The target was a MoaD/ThiS family protein from Caldalkalibacillus, and the starting design was an antibody Fv.

Target sequence: MHIYLRAYGHLEHYLQQGEYAGDDQQWVKLKTDSLSIKSIIRSLGIPDQEVCFLVRNGEFMDWDEQVQEGDRIELIPPIEGG

Starting design: VH: QVQLQESGPGLVAPSQSLSITCTVSGFSLTNYQVNWVRQPPGKGLEWLGMIATSGKTYYNSALKSRLSISKDNSKSQVFLKMNSLHTDDTARYYCARVESIFLAYWGQGTTLTVSS VL: DIVLTQSPASLSASVGETVTITCRASGNIKGALAWYQQKQGKSPQLLVYYATLLADGVPSRFSGSGSGTQYSLKINSLQPDDFGSYYCQHKDNETGTFGGGTKLEIK

Modelled complex:
């Protein structure tokens, strides 16, 4: 299964080595067997507390929601006090 | 280059219906939601609603009974319809694409005047 | 339904001054807030999203801050091009409420 990831702020560091894809080459294409966004984020070495919002296909996503083939997922850092 | 362009009738009589088309380019409507916003002359911005990538729609609760948003992904077009127009619906109407969830790319807007 | 209250409704300032505009939410919005600038006769432009992230091409003299129900946009060293109207917006998956706006005029 493939999904597309984009990160903001300091979280961009965790995606620097990825394969860039998508319409505007701003997305990192990830092959994964996991349906859990939490497991996917942890596999990238991102601590849970460094992600404040998850956005899936332009809508806020809860941490217990499952990903689907082709999903575009955005990772947003905390704004203040983490 | 991301672009949005609104096209509408300009002038409509009260009690009739509005139909505005937003034509987009530089991105796919399967990947980004589009929002509709209006601004009456000399007044602030009013959010009207949005259409998600899935085609699901959400509306300003005060206007929901009169609004309909739809899209044609293959034509790169989003449509706003509003029924039972009042003179208070006179405004500039914008479509906008999100960056994440916020409105980063706006059309130039199209003016609707509702007058007898 | 979240209601946003902007303060002040209008503000006069001189070039080179620093101003702060506030947006208060009726409930905790957890930083899901944006700021827009609208110059006379133009479309709105995104300045800040997620309360603190600057949109591409926005000068660093703009900054957003806040948490919970209280948010601010600060503009350091006002330039002639900064005069116009400013709006805050809260978005969730079902709504996209704007504040009432703040008109920033040259003194």
């Amino acid at each position: 299964m493939h999904i597309y990831l984009r990160a903001y702020g300091h979280l961009e560091h965790y995606l620097q080595q990825g394969e860039y894809a998508g319409d505007d080459q701003q997305w990192v294409k990830l092959k994964t067997d996991s349906l859990s966004i939490k497991s996917i984020i942890r596999s990238l070495g991102i601590p849970d507390q460094e992600v404040c919002f998850l956005v899936r296909n332009g809508e806020f996503m809860d941490w217990d929601e499952q990903v689907q083939e082709g999903d575009r997922i955005e990772l947003i850092p905390p704004i203040e006090g983490g | 280059q991301v672009q949005l362009q609104e096209s509408g009738p300009g002038l409509v009589a009260p009690s009739q219906s509005l139909s505005i088309t937003c034509t987009v380019s530089g991105f796919s409507l399967t990947n980004y939601q589009v929002n509709w916003v209006r601004q009456p002359p000399g007044k602030g911005l009013e959010w009207l609603g949005m259409i998600a990538t899935s085609g699901k729609t959400y509306y300003n609760s005060a206007l929901k009974s009169r609004l309909s948003i739809s899209k044609d992904n293959s034509k790169s077009q989003v449509f706003l319809k509003m029924n039972s127009l009042h003179t208070d619906d006179t405004a500039r109407y914008y479509c906008a694409r999100v960056e994440s969830i916020f409105l980063a790319y706006w059309g130039q807007g199209t003016t609707l005047t509702v007058s007898s | 339904d979240i209601v946003l209250t902007q303060s002040p409704a209008s503000l006069s300032a001189s070039v080179g001054e620093t101003v702060t505009i506030t947006c208060r939410a009726s409930g905790n919005i957890k930083g899901a807030l944006a700021w827009y600038q609208q110059k006379q006769g133009k479309s709105p432009q995104l300045l800040v999203y997620y309360a603190t992230l600057l949109a591409d091409g926005v000068p660093s003299r703009f900054s957003g801050s806040g948490s919970g129900t209280q948010y601010s946009l600060k503009i350091n060293s006002l330039q002639p091009d900064d005069f116009g109207s400013y709006y805050c917006q809260h978005k969730d998956n079902e709504t996209g409420t704007f504040g009432g706006g703040t008109k920033l005029e040259i003194k």

Residues are numbered sequentially along each chain, with H: marking the heavy chain, L: the light chain and no prefix the target. All structures and effects on binding here were computed, not measured.

The Fv sat across the target's strands and neighbouring loops. From CDR-H3, H:E99 formed a salt bridge with R6, and H:I101 lay against V55 and F60. In CDR-H1, H:N31 hydrogen-bonded to D23 and rested on R72, while H:Q33 bonded to the G58 backbone.

The light chain's share was largely hydrophobic. L:Y50 covered F53, F60 and I76, L:A32 met F60, L:A51 and L:T52 met I79, and L:Y49 leaned on Y8. L:N93 lay along E59 and F60, hydrogen-bonding to the F60 backbone.

## Design 1: H:E99Q

Once H:E99Q was introduced, the predicted interaction persisted essentially unaltered. The neutral amide gave up the salt bridge to R6 and hydrogen-bonded to Y8 instead, perhaps trading one polar contact for another of similar worth. The starting design was kept.

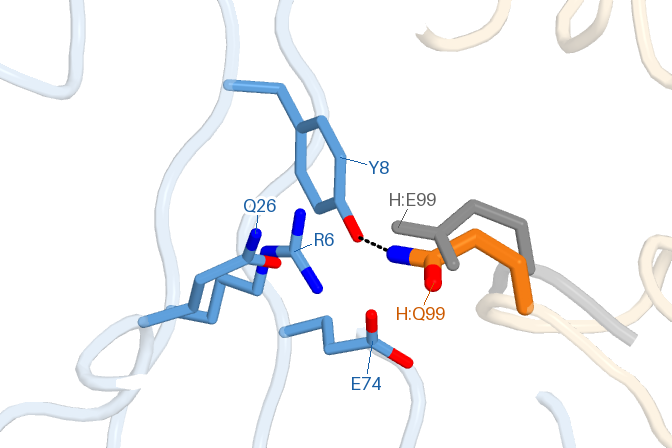
H:E99Q near R6, Y8, Q26 and E74, with the old side chain gray, the new one orange and target residues blue. Only one of the repeated predictions is pictured each time, with dashes for its possible hydrogen bonds; the text counts only contacts that most of the models share.

## Design 2: H:S100F and L:K91H

The computed verdict on H:S100F with L:K91H was greatly reduced binding, with no reliable placement of the Fv. H:S100 had sat lightly among Y8, V55, G58, E74 and I76, and L:K91 had grazed F60. A phenyl ring may not fit the serine's space, though either mutation could be responsible.

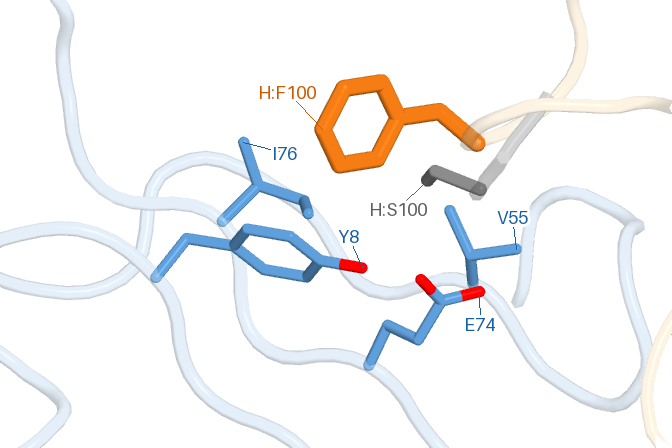
H:S100F among Y8, V55, E74 and I76.

## Design 3: H:S100K and L:T52I

Under H:S100K and L:T52I, predicted binding was far worse, and the complex again could not be modelled with confidence. Lysine might have paired with E74, and isoleucine looked a reasonable partner for I79. Still, a second large side chain at H:100 had accompanied a collapse, hinting at limited room.

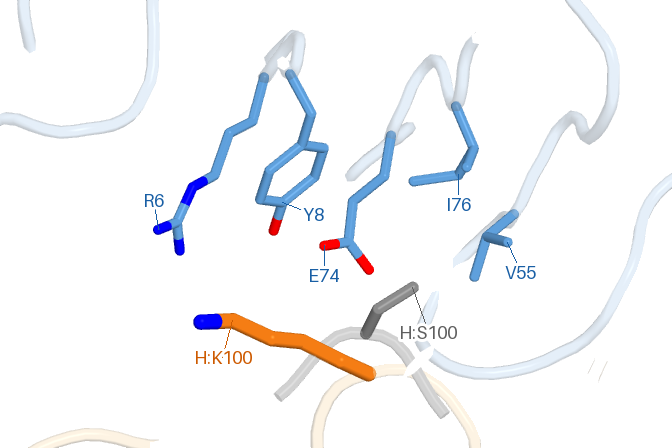
H:S100K with R6, Y8, V55, E74 and I76.

## Design 4: L:A51P

With the binder carrying L:A51P, its predicted affinity held about steady. Proline kept alanine's contact with I79, while neighbouring L:T52 lost its own, so that contact seemed dispensable. The mutation was not retained.

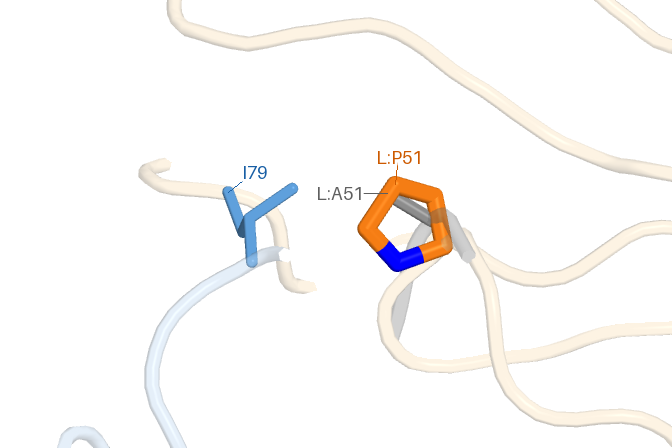
L:A51P beside I79.

## Design 5: H:T53N, L:K30Y and L:N93L

Computationally, the binder carrying H:T53N, L:K30Y and L:N93L bound far less favorably than the best design so far, and its orientation was uncertain. H:T53 had only brushed N57, and L:K30 had skimmed F53 and I79. L:N93 had the most to lose, since a leucine side chain cannot hydrogen-bond to the F60 backbone, but its role was not isolated.

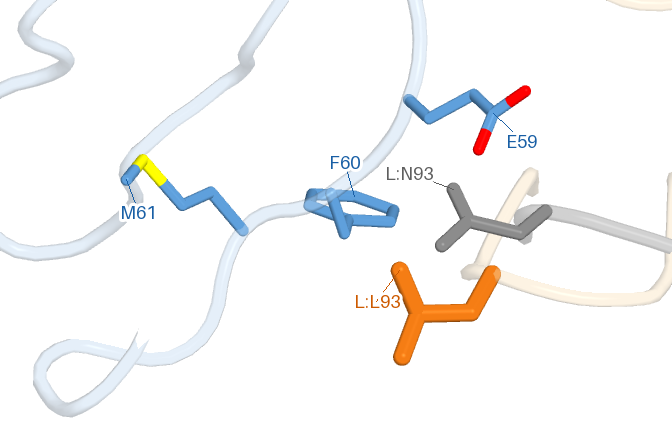
L:N93L near E59, F60 and M61.

## Design 6: L:Y50S

The binder bearing L:Y50S badly underperformed the best design so far in the prediction, leaving no trustworthy binding mode. This time one mutation was responsible. The tyrosine had spanned F53, F60 and I76, and a small, polar serine presumably could not cover that hydrophobic patch.

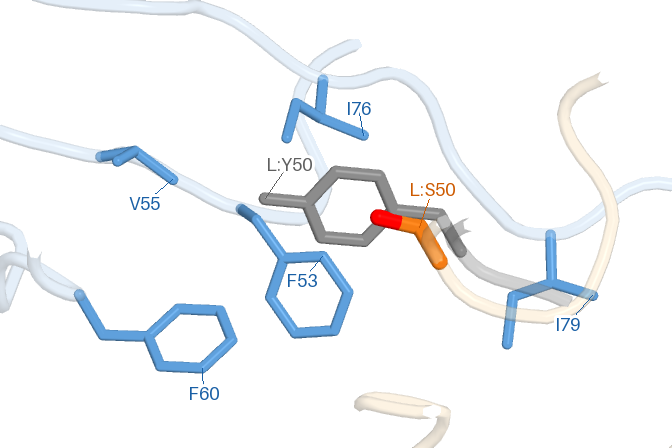
L:Y50S facing F53, V55, F60, I76 and I79.

## Design 7: H:T53N

With H:T53N introduced alone, the modelled interaction stayed much the same. Asparagine settled against N57 and hydrogen-bonded to its backbone, while H:A52 and H:Y58 picked up contacts with E59. Why these brought no gain was unclear, but the result shifted suspicion for design 5 toward its light-chain mutations. The starting design remained the best so far.

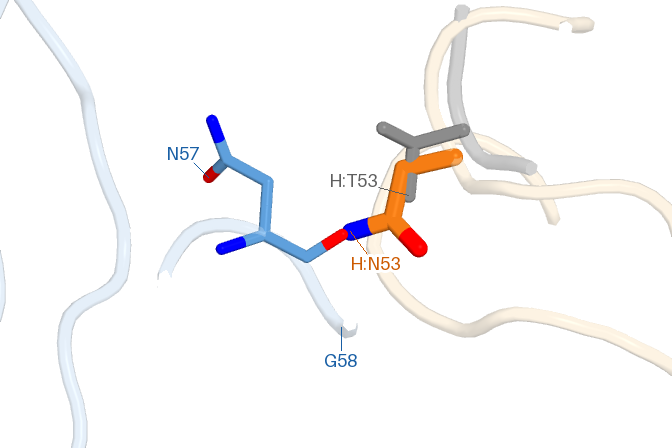
H:T53N beside N57 and G58.

## Design 8: H:A52I, H:S100E and L:Y49F

The verdict on H:A52I, H:S100E and L:Y49F was sharply reduced predicted binding, without a dependable model of the complex. Isoleucine added bulk near E59, and phenylalanine removed a hydroxyl from the ring against Y8. Glutamate put both length and negative charge near E74, making it a plausible, though unproven, culprit.

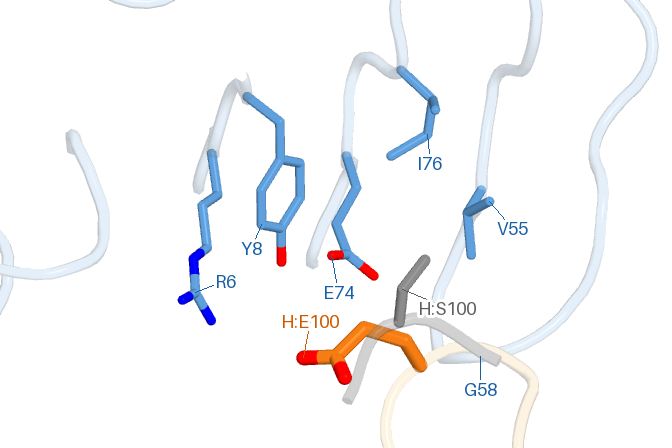
H:S100E with R6, Y8, V55, G58, E74 and I76.

## Design 9: H:T53V, H:E99D and L:Y49F

Under H:T53V, H:E99D and L:Y49F, predicted binding was better, and all three were carried forward. Valine made firmer contact with N57 than threonine had, the shorter aspartate kept the R6 salt bridge, and phenylalanine still rested on Y8.

Elsewhere, H:Y32 gained a hydrogen bond to W27, the H:S100 backbone bonded to E74, and H:I101 reached E59, while H:Q33 lost its bond to G58. A shorter link to R6 may have let CDR-H3 seat differently, but no single mutation could be credited.

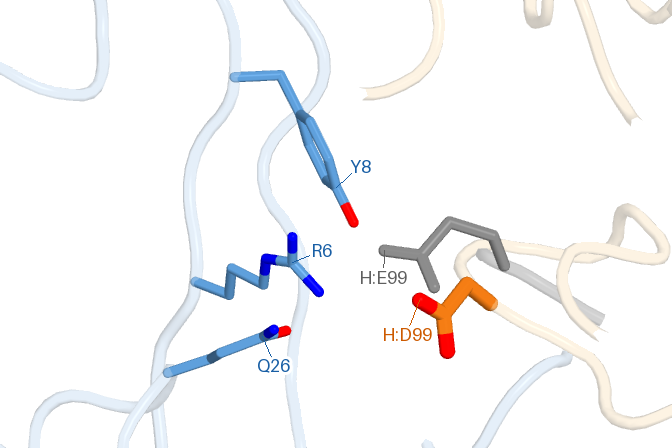
H:E99D near R6, Y8 and Q26.

## Design 10: H:D99A, L:D56G and L:N93P

With H:D99A, L:D56G and L:N93P in the binder, its expected affinity fell steeply. Alanine lost the R6 salt bridge and offered nothing in exchange. Proline lost the hydrogen bond to F60 and the contact with E59, while L:56 had no stable target contact in either form. H:Q33 regained G58 and L:L53 met Y8, but these evidently did not offset the losses at two polar anchors.

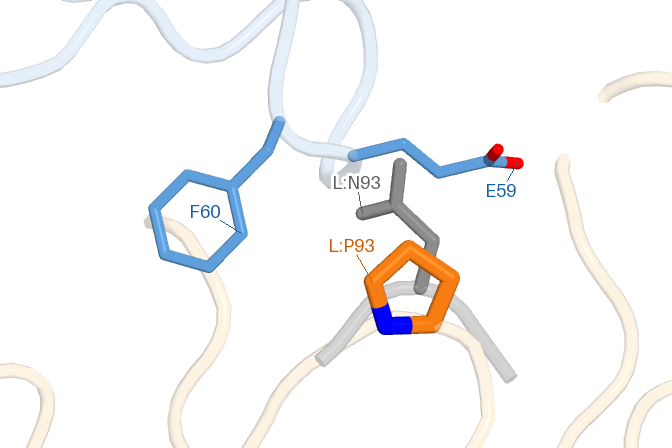
L:N93P beside E59 and F60.

## Design 11: H:S100A

Computationally, the binder carrying H:S100A bound more favorably than the best design so far, and replaced it. Alanine kept both the contact with Y8 and the backbone hydrogen bond to E74, neither of which needed the hydroxyl. A methyl group probably suited this tight, partly hydrophobic space better.

D24 also gained a hydrogen bond from H:Y32 and a salt bridge from H:R97, although that arginine came close to the like-charged R6, and L:A32 drew back from F60.

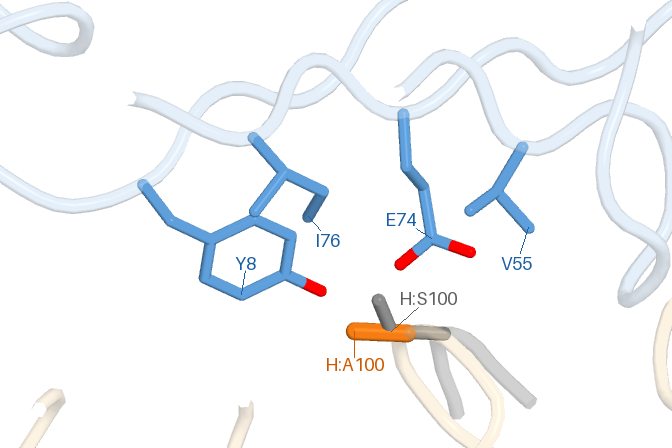
H:S100A among Y8, V55, E74 and I76.

## Design 12: L:K30Q and L:A32V

The binder bearing L:K30Q and L:A32V was predicted to outperform the best design so far, and both mutations were kept. Glutamine, like lysine, only skimmed F53 and I79. Valine pressed against F53 and F60, where alanine had been just grazing F60. That modest extra hydrophobic bulk was the likelier source of the gain, though the two were not tested separately.

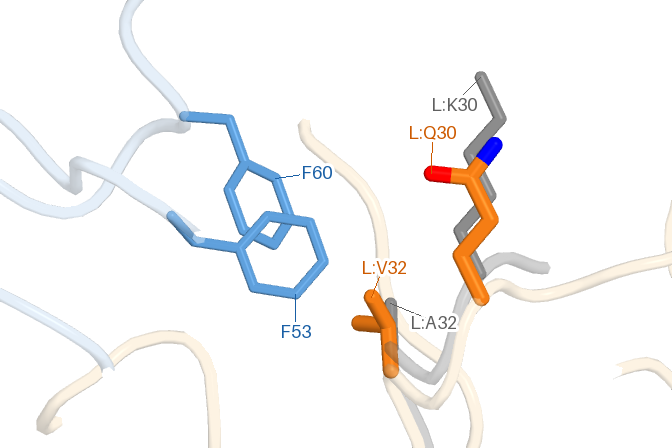
L:A32V and L:K30Q with F53 and F60.

## Design 13: H:Q33L and H:D99Y

Once H:Q33L and H:D99Y were introduced, the predicted interaction weakened greatly. Leucine fitted more closely against G58 and E59, and tyrosine lay against R6 and Y8, but the salt bridge was gone. CDR-H1 also lost contacts, from H:S28 to D23 and from H:Y32 to D24 and W27. The new packing, and a bond from H:Y58 to E59, apparently could not replace that network.

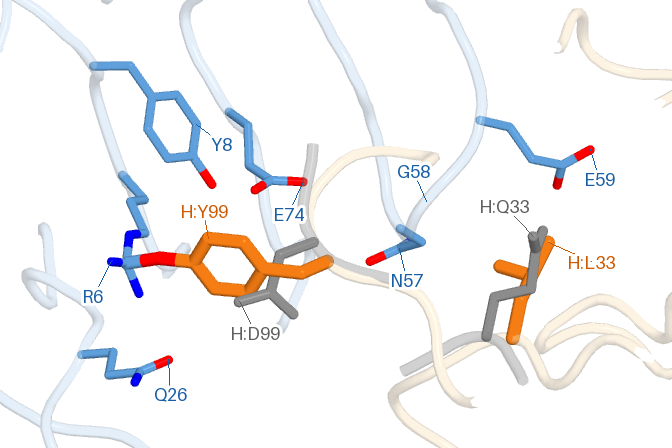
H:D99Y and H:Q33L with R6, Y8, Q26, N57, G58, E59 and E74.

## Design 14: H:G26Q

The computed verdict on H:G26Q was essentially unchanged binding. Glycine had been marginally in touch with D23, and glutamine only grazed D23 and D24, as befits a position at the rim. It was not retained.

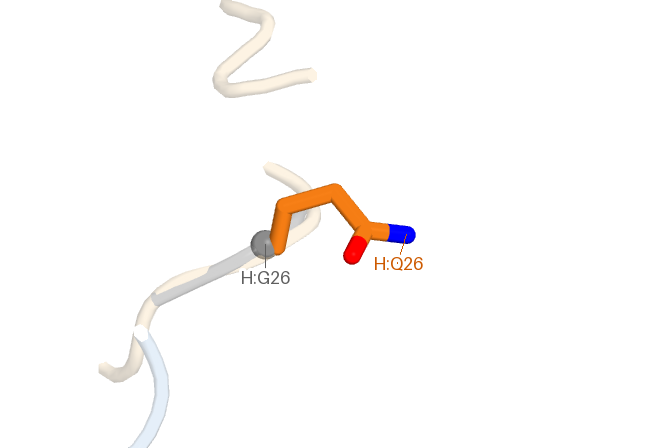
H:G26Q, with no target residue close enough to be drawn.

## Design 15: H:D99E, H:A100S and L:V32L

Under H:D99E, H:A100S and L:V32L, predicted binding was far worse. Glutamate kept the R6 salt bridge and bonded to Y8, and leucine still touched F53 and F60. However, the restored serine lost the E74 backbone bond and close contact with Y8, while H:R97 left D24 and H:I101 left V55. New bonds from H:Q33 and H:Y58 did not compensate. The two reversions probably unseated CDR-H3, though the larger leucine may have contributed.

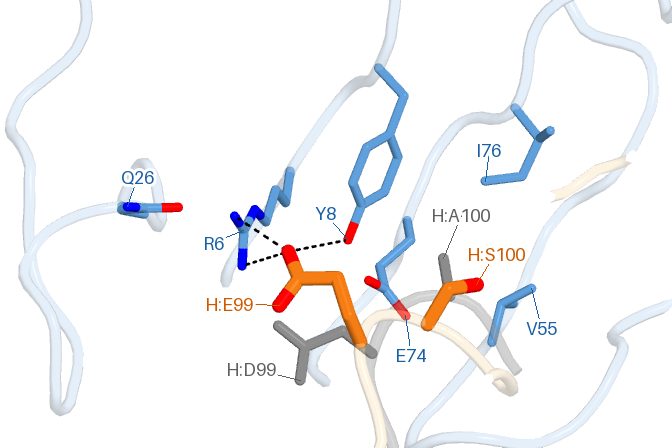
H:A100S and H:D99E with R6, Y8, Q26, V55, E74 and I76.

## What the target wants

The best overall was design 12, carrying H:T53V, H:E99D, H:S100A, L:K30Q, L:A32V and L:Y49F. Its interface was confidently modelled, and its predicted binding was far better than the starting design's.

Final design: VH: QVQLQESGPGLVAPSQSLSITCTVSGFSLTNYQVNWVRQPPGKGLEWLGMIAVSGKTYYNSALKSRLSISKDNSKSQVFLKMNSLHTDDTARYYCARVDAIFLAYWGQGTTLTVSS VL: DIVLTQSPASLSASVGETVTITCRASGNIQGVLAWYQQKQGKSPQLLVFYATLLADGVPSRFSGSGSGTQYSLKINSLQPDDFGSYYCQHKDNETGTFGGGTKLEIK

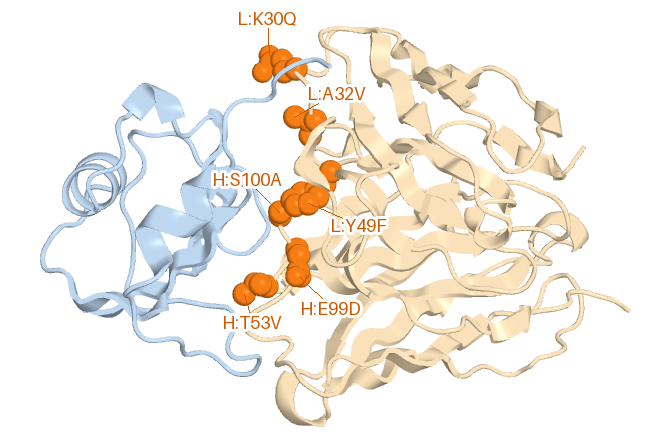
The final complex, with the target pale blue, the binder pale orange and the side chains that differ from the start as orange spheres.

The predictions favored hydrophobic cover over F53, V55, F60 and I76, supplied by a large aromatic at L:50, valine at L:32 and isoleucine at H:101. Y8 was served by a ring at L:49, with no need for a hydroxyl, and by alanine at H:100, whose backbone bonded to E74.

Around this core, they favored a polar partner for R6 or Y8 at H:99, with aspartate in the best design, and asparagine at L:93 for the F60 backbone. H:S28, H:N31, H:Y32 and H:R97 engaged D23, D24, W27 and R72, though their importance was not tested directly. Single mutations at H:26, H:53 and L:51 made little difference.

The clearest thing to avoid was stripping the ring from L:50. Large or charged residues at H:100, alanine or tyrosine at H:99, and replacements for L:N93 also accompanied large predicted losses, but always alongside other mutations.